# Tuning a nanobody against a MarR family transcriptional regulator

The most distinctive residue at this site is a glycine, sitting where a helix gives way to a loop and followed directly by a glutamate. It belongs to a bacterial MarR family transcriptional regulator, and the binder is a nanobody of 113 residues. Every structure and every change in binding described here is computed, and none is measured.

Target sequence: MTEPLSKRRLKLWIRLLRVTRLAEGDLREFLRVAHQSTLPRFDVMAALHRAGEALTMSELSHQLLVSNGNTTTVVDRLEKDGMVVRTPSVSDRRIVHVAFTAAGRRHFERQAADHEARVNELFARVSAADLDLLDGLLQRMTPASTTPPSTAPASTTPASTTRTTAHDIDG

Starting nanobody: QVQLQESGGGLVQAGGSLRLSCAASGNIILSNKIGWYRQAPGKEREFVAAISFNGNTKYADSVKGRFTISRDNAKNTVYLQMNSLKPEDTAVYYCASIRLRYWGQGTQVTVSS

Co-folded model of the target and the binder:
Amino acid sequence: MTEPLSKRRLKLWIRLLRVTRLAEGDLREFLRVAHQSTLPRFDVMAALHRAGEALTMSELSHQLLVSNGNTTTVVDRLEKDGMVVRTPSVSDRRIVHVAFTAAGRRHFERQAADHEARVNELFARVSAADLDLLDGLLQRMTPASTTPPSTAPASTTPASTTRTTAHDIDG
Amino acid sequence: QVQLQESGGGLVQAGGSLRLSCAASGNIILSNKIGWYRQAPGKEREFVAAISFNGNTKYADSVKGRFTISRDNAKNTVYLQMNSLKPEDTAVYYCASIRLRYWGQGTQVTVSS
């Protein structure tokens, strides 16, 4: 007996949700045990690394897609731990730039490498061919979107694919 | 206090090469995007090339294929390798962090025919 597509799609949703929550839970525990860190700290550092330059406090908040984290509190702790520095803008001291220290960048790069290794283990039963199939299916399920990219676990993406000027040159 | 200092400018014949260096104080290269800009007399300053701390590069169309930007994190230095130089490349070259609004003092490059 073949189930209706509606029930099969509901089961798909439940399975996706379960896999996502297992992977997120593994990341949270990994950060806690191996790096004495938290997901909000990881997300701020990932945003800086993805951008490849300093970000303003406002840009950090926007790129994280999180209104549930206190970005100021997280950045303050990162600065106290020597991972980032804050510098007021010379032209407008209300604008604060956040940038990695050398130690902060190296620390994050180790975390990201360890995280990649954990993800590789979690999905070790998924072959290269399966990954190609899944990528195609997941893209089909994701609307063409103005929604900002997910922050956790972050993959590296260009900071922006468009500029605000007319007749953009792909840059 | 962050400072950027250019070096490596000079006089070179058309078709020749030069390598400019941008030495930074502090951690600016390791955590920020650094760019090269140039200004010929009576002209506006123009973008030449930039490199982010994660290695992404960008070039002006006029220099693509001839100029290569790179960095050395251990020396806290960004380089601009300029090959196949032309008289129109003659300018004062500046390195800068545009986001943080720091500029070097500039180094003169003169390409003679």
């Amino acid at each position: 007996m073949t189930e209706p597509l509606s029930k099969r799609r509901l089961k798909l949703w439940i399975r996706l949700l379960r896999v996502t929550r297992l992977a997120e839970g593994d990341l949270r525990e990994f950060l806690r045990v191996a790096h004495q860190s938290t997901l909000p700290r990881f997300d701020v550092m990932a945003a800086l690394h993805r951008a490849g330059e300093a970000l303003t406090m406002s840009e950090l908040s926007h790129q994280l897609l999180v209104s549930n984290g206190n970005t100021t509190t997280v950045v303050d702790r990162l600065e106290k731990d020597g991972m980032v520095v804050r510098t007021p803008s010379v032209s407008d001291r209300r604008i604060v730039h956040v940038a990695f220290t050398a130690a902060g960048r190296r620390h994050f790069e180790r975390q990201a490498a360890d995280h990649e290794a954990r993800v590789n283990e979690l999905f070790a039963r998924v072959s290269a061919a399966d990954l190609d199939l899944l990528d195609g299916l997941l893209q089909r399920m994701t609307p063409a979107s103005t929604t900002p990219p997910s922050t956790a676990p972050a993959s590296t993406t260009p900071a922006s694919t468009t500029r605000t000027t007319a007749h953009d040159i792909d840059g | 206090q962050v400072q950027l200092q250019e070096s490596g400018g000079g006089l070179v014949q058309a078709g020749g090469s030069l390598r400019l260096s941008c030495a930074a104080s502090g951690n600016i290269i390791l955590s920020n995007k650094i760019g090269w800009y140039r200004q010929a007399p009576g002209k506006e300053r123009e973008f030449v090339a930039a490199i982010s701390f994660n290695g992404n590069t960008k070039y002006a169309d006029s220099v693509k294929g001839r100029f290569t930007i790179s960095r050395d994190n251990a020396k806290n230095t960004v380089y601009l390798q300029m090959n196949s130089l032309k008289p129109e490349d003659t300018a004062v070259y500046y390195c800068a962090s545009i986001r943080l609004r720091y500029w070097g003092q500039g180094t003169q490059v003169t390409v003679s025919s």

Numbering runs sequentially along each chain, with no antibody scheme. Each variant is made from the running best and compared with it.

## 1. Binder positions 33 and 52

The variant with arginine in place of Lys33 (CDR1) and glycine in place of Ser52 (CDR2) is predicted to be the stronger binder. The starting design has no reliable pose, whereas now Arg33 forms a salt bridge with target Glu53 and a hydrogen bond to the backbone of target Ala51. Binder Gly52 just grazes the target's own Gly52. Charge pairing and extra room may both help, but their shares cannot be separated. Both mutations carry forward.

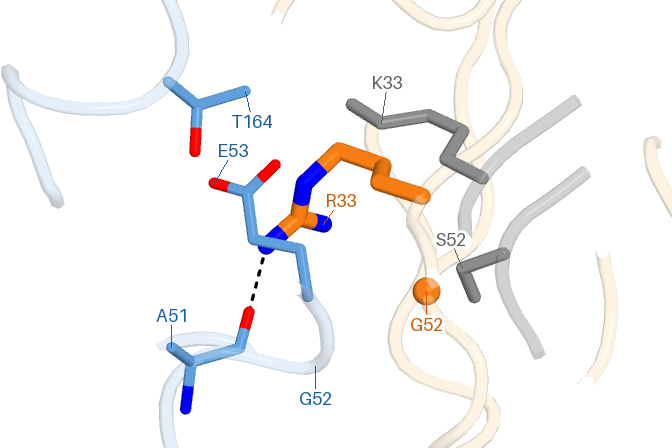
Arginine in place of Lys33 and glycine in place of Ser52, with old side chains gray, new ones orange, and target Ala51, Gly52 and Glu53 blue. Here and below, any dashes link polar atoms that lie close in one sampled model; the text counts only contacts that most of the models share.

## 2. Binder positions 53 and 101

Tyrosine in place of Phe53 (CDR2), with glutamate in place of Arg101 (CDR3), is modelled as unfavorable. Phe53 lies against target His49, Gly52, Glu53, Phe100 and Arg105. Tyrosine keeps those contacts and adds a hydrogen bond to the backbone of target Leu48. Glu101 bonds to target Ser89, Val90 and Ser91, a loop the arginine hardly reached.

However, the pose moves and binder Arg99 loses its bond to the backbone of target Ala54. Extra hydrogen bonds evidently need not improve a design, and both mutations are dropped.

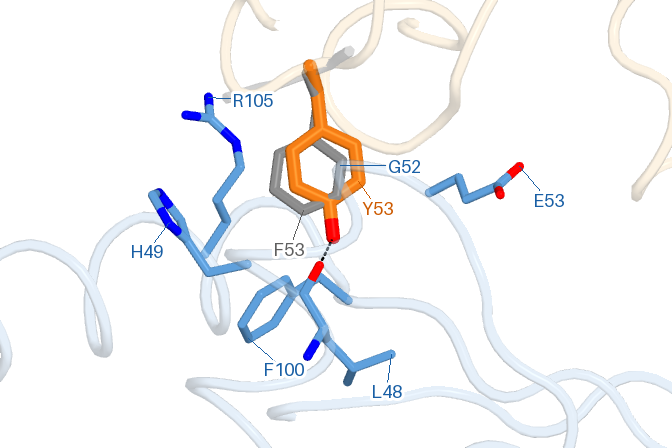
Tyrosine in place of Phe53, among target Leu48, His49, Phe100 and Arg105.

## 3. Binder position 53

The predicted effect of leucine in place of Phe53 is strongly negative. Phenylalanine offers broad packing and a backbone hydrogen bond with target Gly52, while the leucine variant has no dependable pose. Hydrophobicity alone seems insufficient, and this patch probably needs a flat aromatic ring.

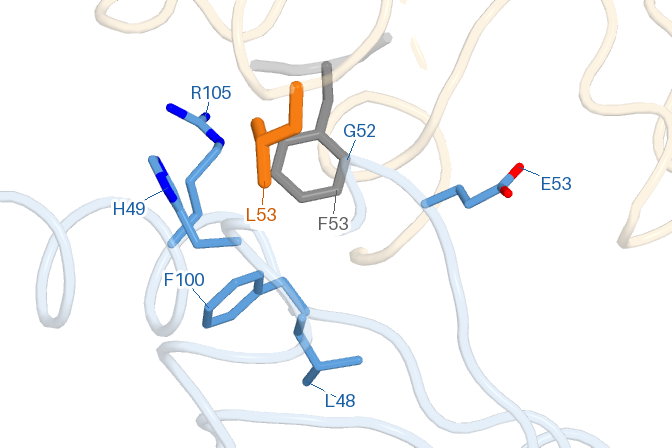
Leucine in place of Phe53, with target His49, Gly52, Phe100 and Arg105.

## 4. Binder position 33

Per the model, leucine in place of Arg33 probably impairs recognition severely. The arginine's polar links to target Ala51 and Glu53 are beyond leucine, and no convincing complex emerges. A branched, greasy side chain is likely a poor neighbor for that carboxylate.

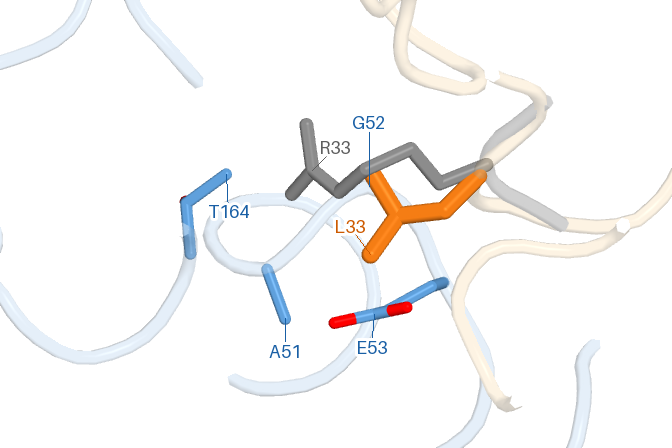
Leucine in place of Arg33, laid onto the earlier pose beside target Ala51 and Glu53.

## 5. Binder positions 30 and 53

Built with lysine in place of Leu30 (CDR1) and tyrosine in place of Phe53, this variant is predicted to be much the weaker binder. Leu30 only brushes target Ala102 and Arg105, yet the variant cannot be placed reliably. Tyrosine retains a pose in variant 2, so repulsion between lysine and target Arg105 is a plausible cause, though lysine is not tested alone.

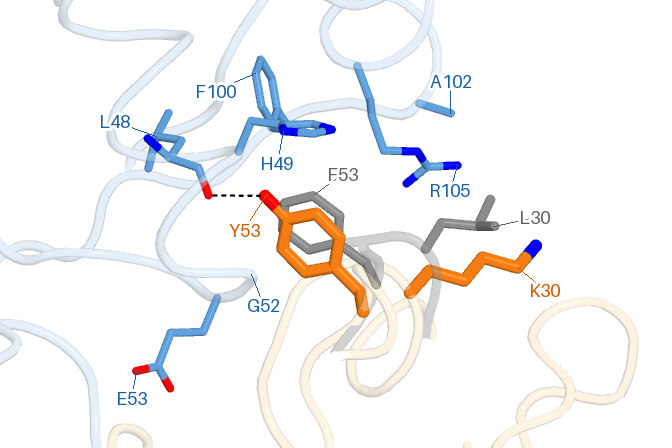
Lysine in place of Leu30 and tyrosine in place of Phe53, near target Phe100, Ala102 and Arg105.

## 6. Binder position 54

Glutamate in place of Asn54 (CDR2) is computed to be highly unfavorable. The asparagine hydrogen bonds to the backbone of target His49 and Arg50 and rests on target Gly52. With glutamate, the pose becomes uncertain. The end of a helix typically exposes carbonyl oxygens, which would welcome an amide's hydrogens and repel a carboxylate.

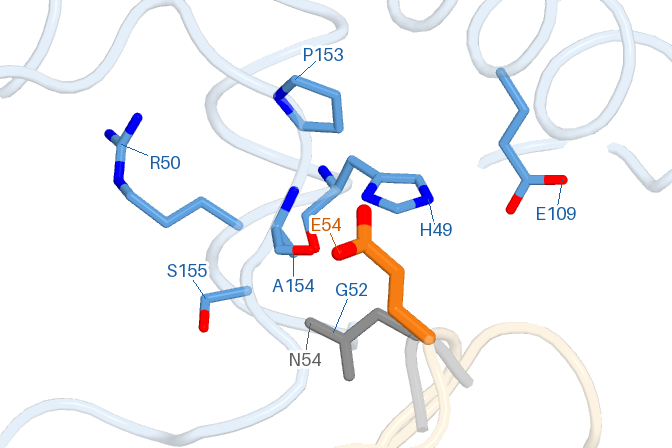
Glutamate in place of Asn54, laid onto the earlier pose by target His49, Arg50 and Gly52.

## 7. Binder positions 98 and 101

The modelled effect of arginine in place of Ile98 and asparagine in place of Arg101, both in CDR3, is positive. Ile98 packs against target Asp170, which Arg98 only skims, and Asn101 gives up a faint contact with target Ser91. The pose adjusts, bringing binder Lys58 onto target Gly171 and breaking binder Ser31's bond to the backbone of target Phe100.

A positive charge near the target's acidic tail may help, but the contacts do not really explain the gain. This variant becomes the running best.

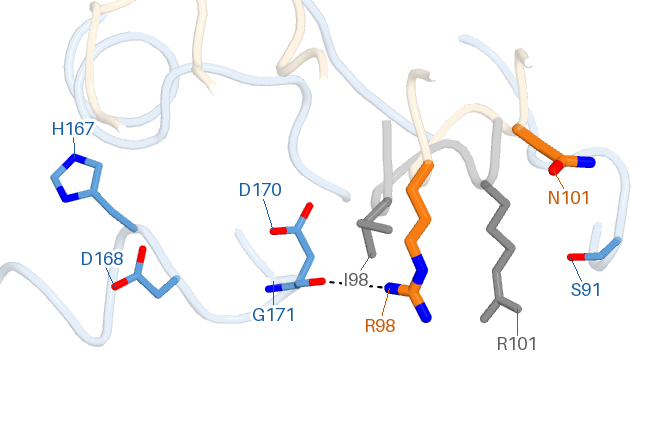
Arginine in place of Ile98 and asparagine in place of Arg101, with target Ser91 and Asp170.

## 8. Binder position 101

According to the model, glycine in place of Asn101 probably leaves recognition intact. Asparagine has no lasting contact, and glycine merely grazes target Val90. In a shifted pose, binder Tyr102 meets that valine while binder Lys58 leaves target Gly171. The asparagine side chain appears dispensable, but the running best is unchanged.

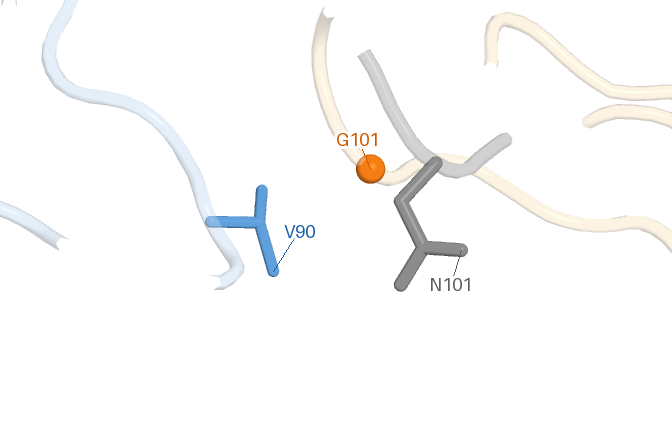
Glycine in place of Asn101, next to target Val90.

## 9. Binder positions 30 and 53

With asparagine in place of Leu30 and glutamine in place of Phe53, the nanobody is expected to bind far more weakly. In the running best, Leu30's backbone bonds to target Arg105 and Phe53 fills its usual patch. The variant finds no trustworthy pose. Losing the ring is the likely problem, as in variant 3, although asparagine may contribute.

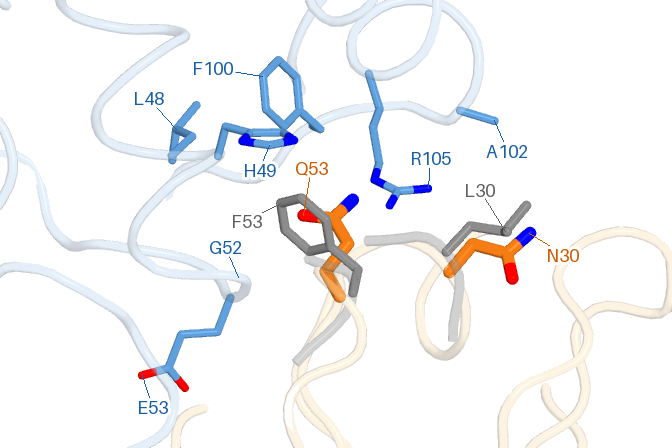
Asparagine in place of Leu30 and glutamine in place of Phe53, with target His49, Phe100 and Arg105.

## 10. Binder position 56

Methionine in place of Asn56 (CDR2) has essentially no predicted effect. Asparagine lightly touches target Arg50 and His167, and methionine keeps just the first of these. Binder Lys58 again lets go of target Gly171 at no evident cost. Position 56 looks peripheral, and the asparagine stays.

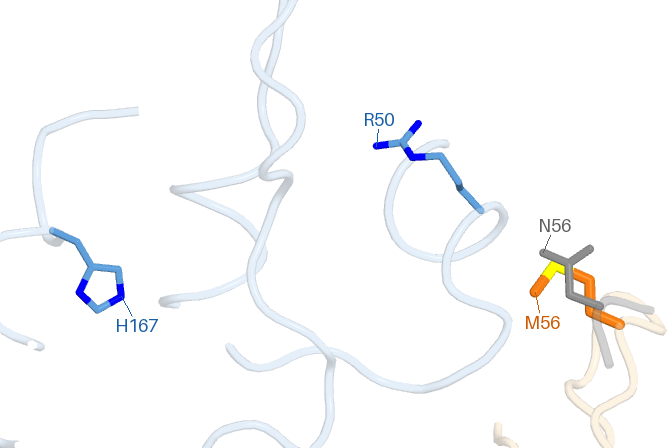
Methionine in place of Asn56, near target Arg50 and His167.

## 11. Binder positions 33 and 99

The computed effect of alanine in place of Arg33 and serine in place of Arg99 (CDR3) is negative. Arg99 forms salt bridges with target Glu53 and Glu59 and bonds to the backbone of target Ala54, while serine retains only the packing against target His97. Ala33 still touches target Glu53 but cannot pair with its charge. The pose moves, and binder Phe53 loses contact with that glutamate. Removing both positive charges from an acidic patch probably explains the decline.

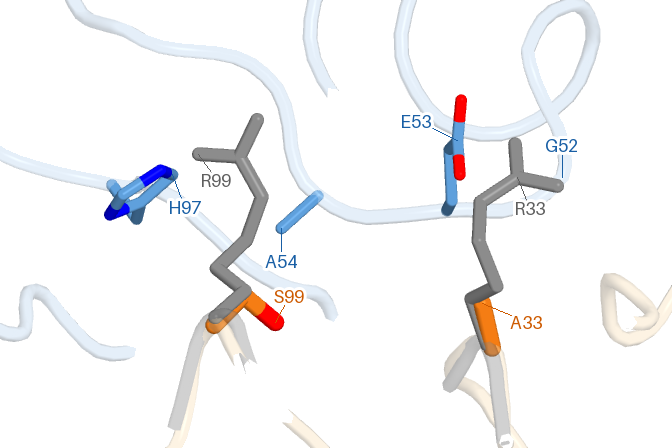
Alanine in place of Arg33 and serine in place of Arg99, with the old binder laid onto the new pose by target Glu53, Ala54 and His97.

## 12. Binder positions 58 and 99

Per the model, histidine in place of Lys58 (CDR2) and tyrosine in place of Arg99 probably do great harm to recognition. No credible pose remains. Lys58's contact with target Gly171 disappears harmlessly in variants 8 and 10, so suspicion falls mainly on the tyrosine, a bulky, neutral ring where arginine pairs with the target's glutamates.

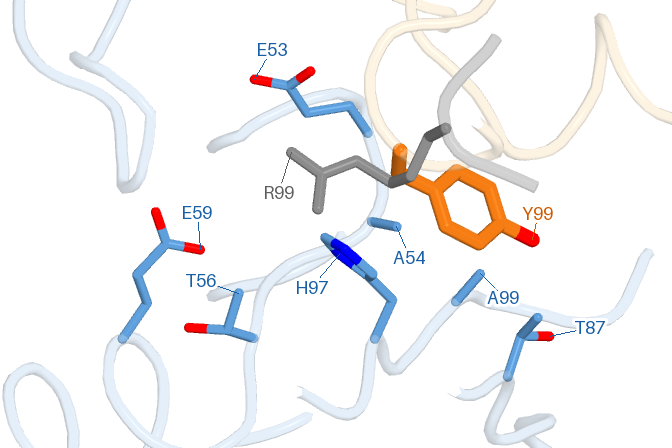
Tyrosine in place of Arg99, among target Glu53, Ala54, Glu59 and His97.

## 13. Binder positions 32 and 101

The variant carrying leucine in place of Asn32 (CDR1) and glycine in place of Asn101 is modelled as the stronger binder. Asn32 skims target Gly52, Glu53 and Ala54, and leucine only the first. Gly101 again brushes target Val90.

The larger changes lie elsewhere. As the pose resettles, binder Ser31 bonds to the backbone of target Phe100, binder Arg99 to target His97, and the backbone of binder Leu100 to that of target Val90. Glycine alone is neutral in variant 8, which points to leucine, alone or with glycine, perhaps acting through loop shape. Both mutations are kept.

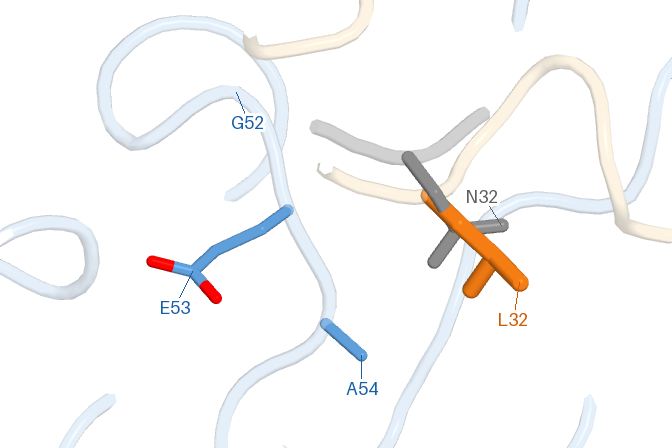
Leucine in place of Asn32, beside target Gly52, Glu53 and Ala54.

## 14. Binder position 33

Lysine in place of Arg33, a return to the starting residue, is predicted to be favorable. By now Arg33 lies against target Glu53, His167 and Asp170, and its salt bridge is with Asp170. Lysine keeps only the packing against Glu53.

The pose shifts, however. Binder Ile29 and Ser31 pair backbone to backbone with target Ala102 and Phe100, respectively, and binder Leu30 reaches target Val85. Better seating of CDR1 seems to outweigh the lost salt bridge, and lysine joins the running best.

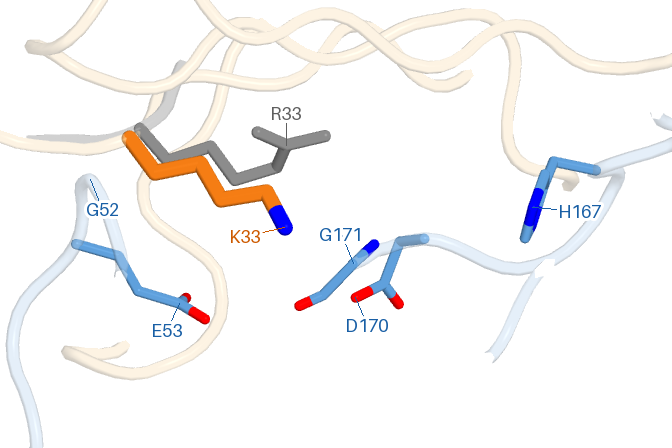
Lysine in place of Arg33, with target Glu53, His167 and Asp170.

## 15. Binder positions 30 and 31

The expected effect of isoleucine in place of Leu30 and phenylalanine in place of Ser31 (CDR1) is sharply negative. Ser31 hydrogen bonds to target Arg105 and to the backbone of target Thr101. Phenylalanine trades these bonds for packing, though the backbone pairing with target Phe100 survives. Ile30 scarcely reaches target Val85, and binder Ile29 loses its backbone bond with target Ala102. Added bulk and altered branching may together unseat the loop.

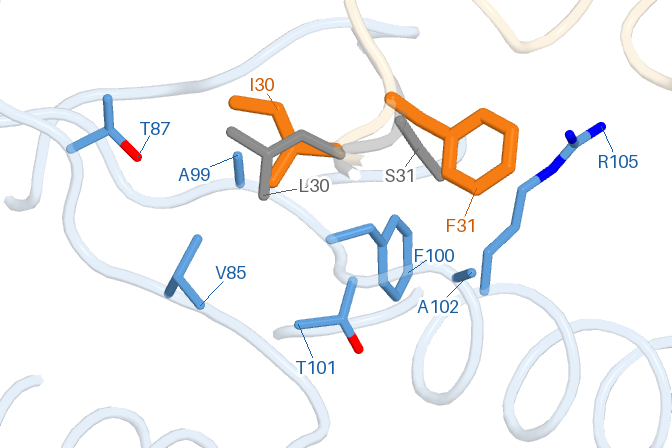
Isoleucine in place of Leu30 and phenylalanine in place of Ser31, with target Val85, Phe100, Thr101 and Arg105.

## 16. Binder position 99

In the model, phenylalanine in place of Arg99 probably weakens recognition a great deal. The ring rests on target His97, but the hydrogen bond to it and the salt bridges with target Glu53 and Glu59 are gone. The pose moves, and binder Leu100 loses its bond with target Val90. Binder Lys33 picks up a salt bridge with target Glu53 without rescuing the design. This single mutation is the clearest sign that position 99 needs arginine's charge and reach.

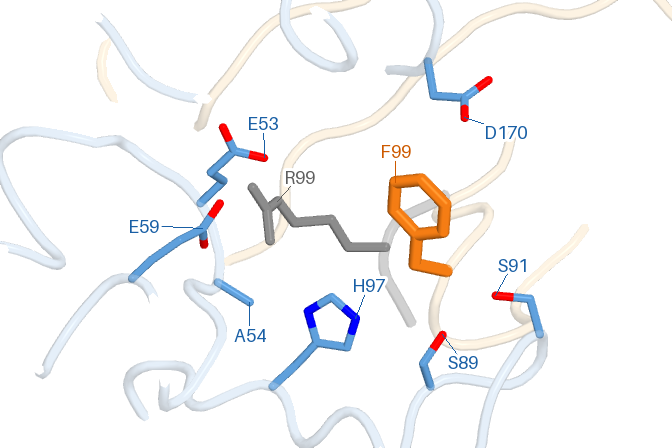
Phenylalanine in place of Arg99, among target Glu53, Glu59 and His97.

## 17. Binder positions 31 and 100

Given leucine in place of Ser31 and glutamine in place of Leu100 (CDR3), the variant is predicted to be the weaker binder. Leu31 lies against target Phe100, Thr101 and Arg105 without any of serine's hydrogen bonds. Gln100 keeps the backbone bond with target Val90 but loses leucine's packing against target Thr87 and His97. Binder Ile29 also loses its bond with target Ala102. Either mutation could be responsible, though the disturbed CDR1 echoes variant 15.

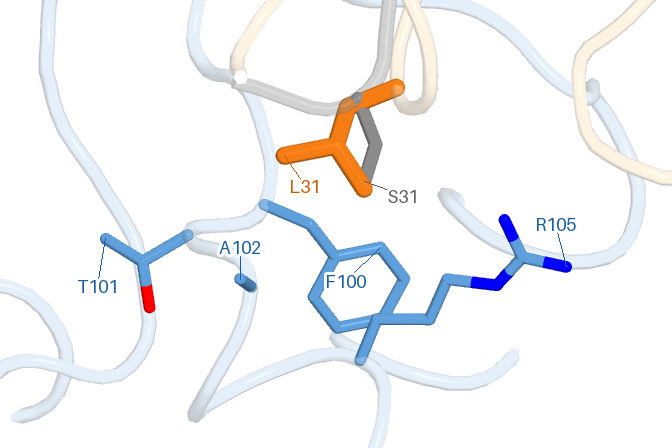
Leucine in place of Ser31, near target Phe100, Thr101 and Arg105.

## 18. Binder position 52

Alanine in place of binder Gly52 is modelled as unfavorable. Alanine presses on target Gly52, which the glycine only grazes. The pose shifts, and CDR1 loses its backbone pairing with target Phe100 and Ala102, along with its contact with target Val85. Even a methyl group seems to act as a wedge here, so glycine stays.

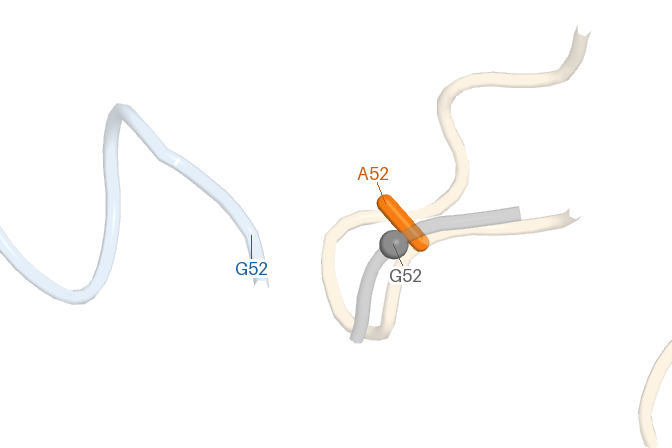
Alanine in place of binder Gly52, facing target Gly52.

## The overall best and what the target wants

Variant 14 is the overall best, predicted to bind far better than the starting design. Its net mutations are leucine in place of Asn32, glycine in place of Ser52, arginine in place of Ile98 and glycine in place of Arg101.

Final nanobody: QVQLQESGGGLVQAGGSLRLSCAASGNIILSLKIGWYRQAPGKEREFVAAIGFNGNTKYADSVKGRFTISRDNAKNTVYLQMNSLKPEDTAVYYCASRRLGYWGQGTQVTVSS

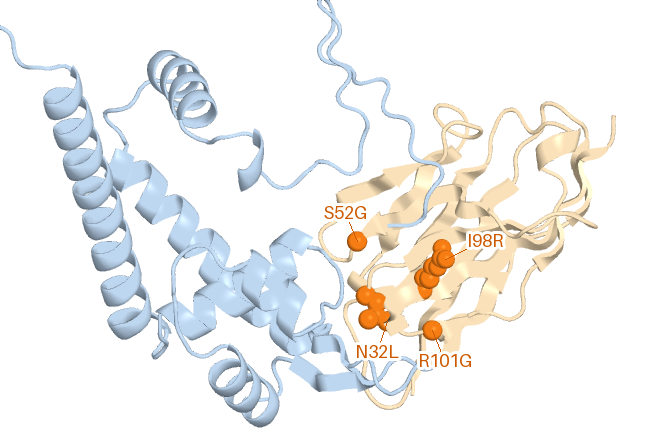
The whole final complex, with the target pale blue, the binder pale orange, and side chains that differ from the start as orange spheres.

In CDR2, the predictions favor a close fit around target Gly52. That means glycine at binder position 52 to leave room, phenylalanine at 53 for broad aromatic packing, and asparagine at 54 to bond to the end of the target's helix.

In CDR3, they favor arginine at 99, paired with target Glu53 and Glu59. Binder Arg98 ends up in a salt bridge with target Asp170, which framework Tyr37 and Phe47 also contact, and binder Leu100 covers target Thr87 and His97, though none of these is tested alone.

In CDR1, they favor backbone pairing with target Phe100 and Ala102, apparently best served by a small, polar serine at 31, leucine at 32 and, in that setting, lysine at 33. Binder positions 56 and 101 seem more tolerant.

The predictions argue against adding bulk at binder position 52 and probably 31, losing the ring at 53, placing an acid at 54 or leucine at 33, and removing the charge at 99. They also favor judging each mutation by the whole interface, since a new local contact can come at the cost of backbone bonds in another loop.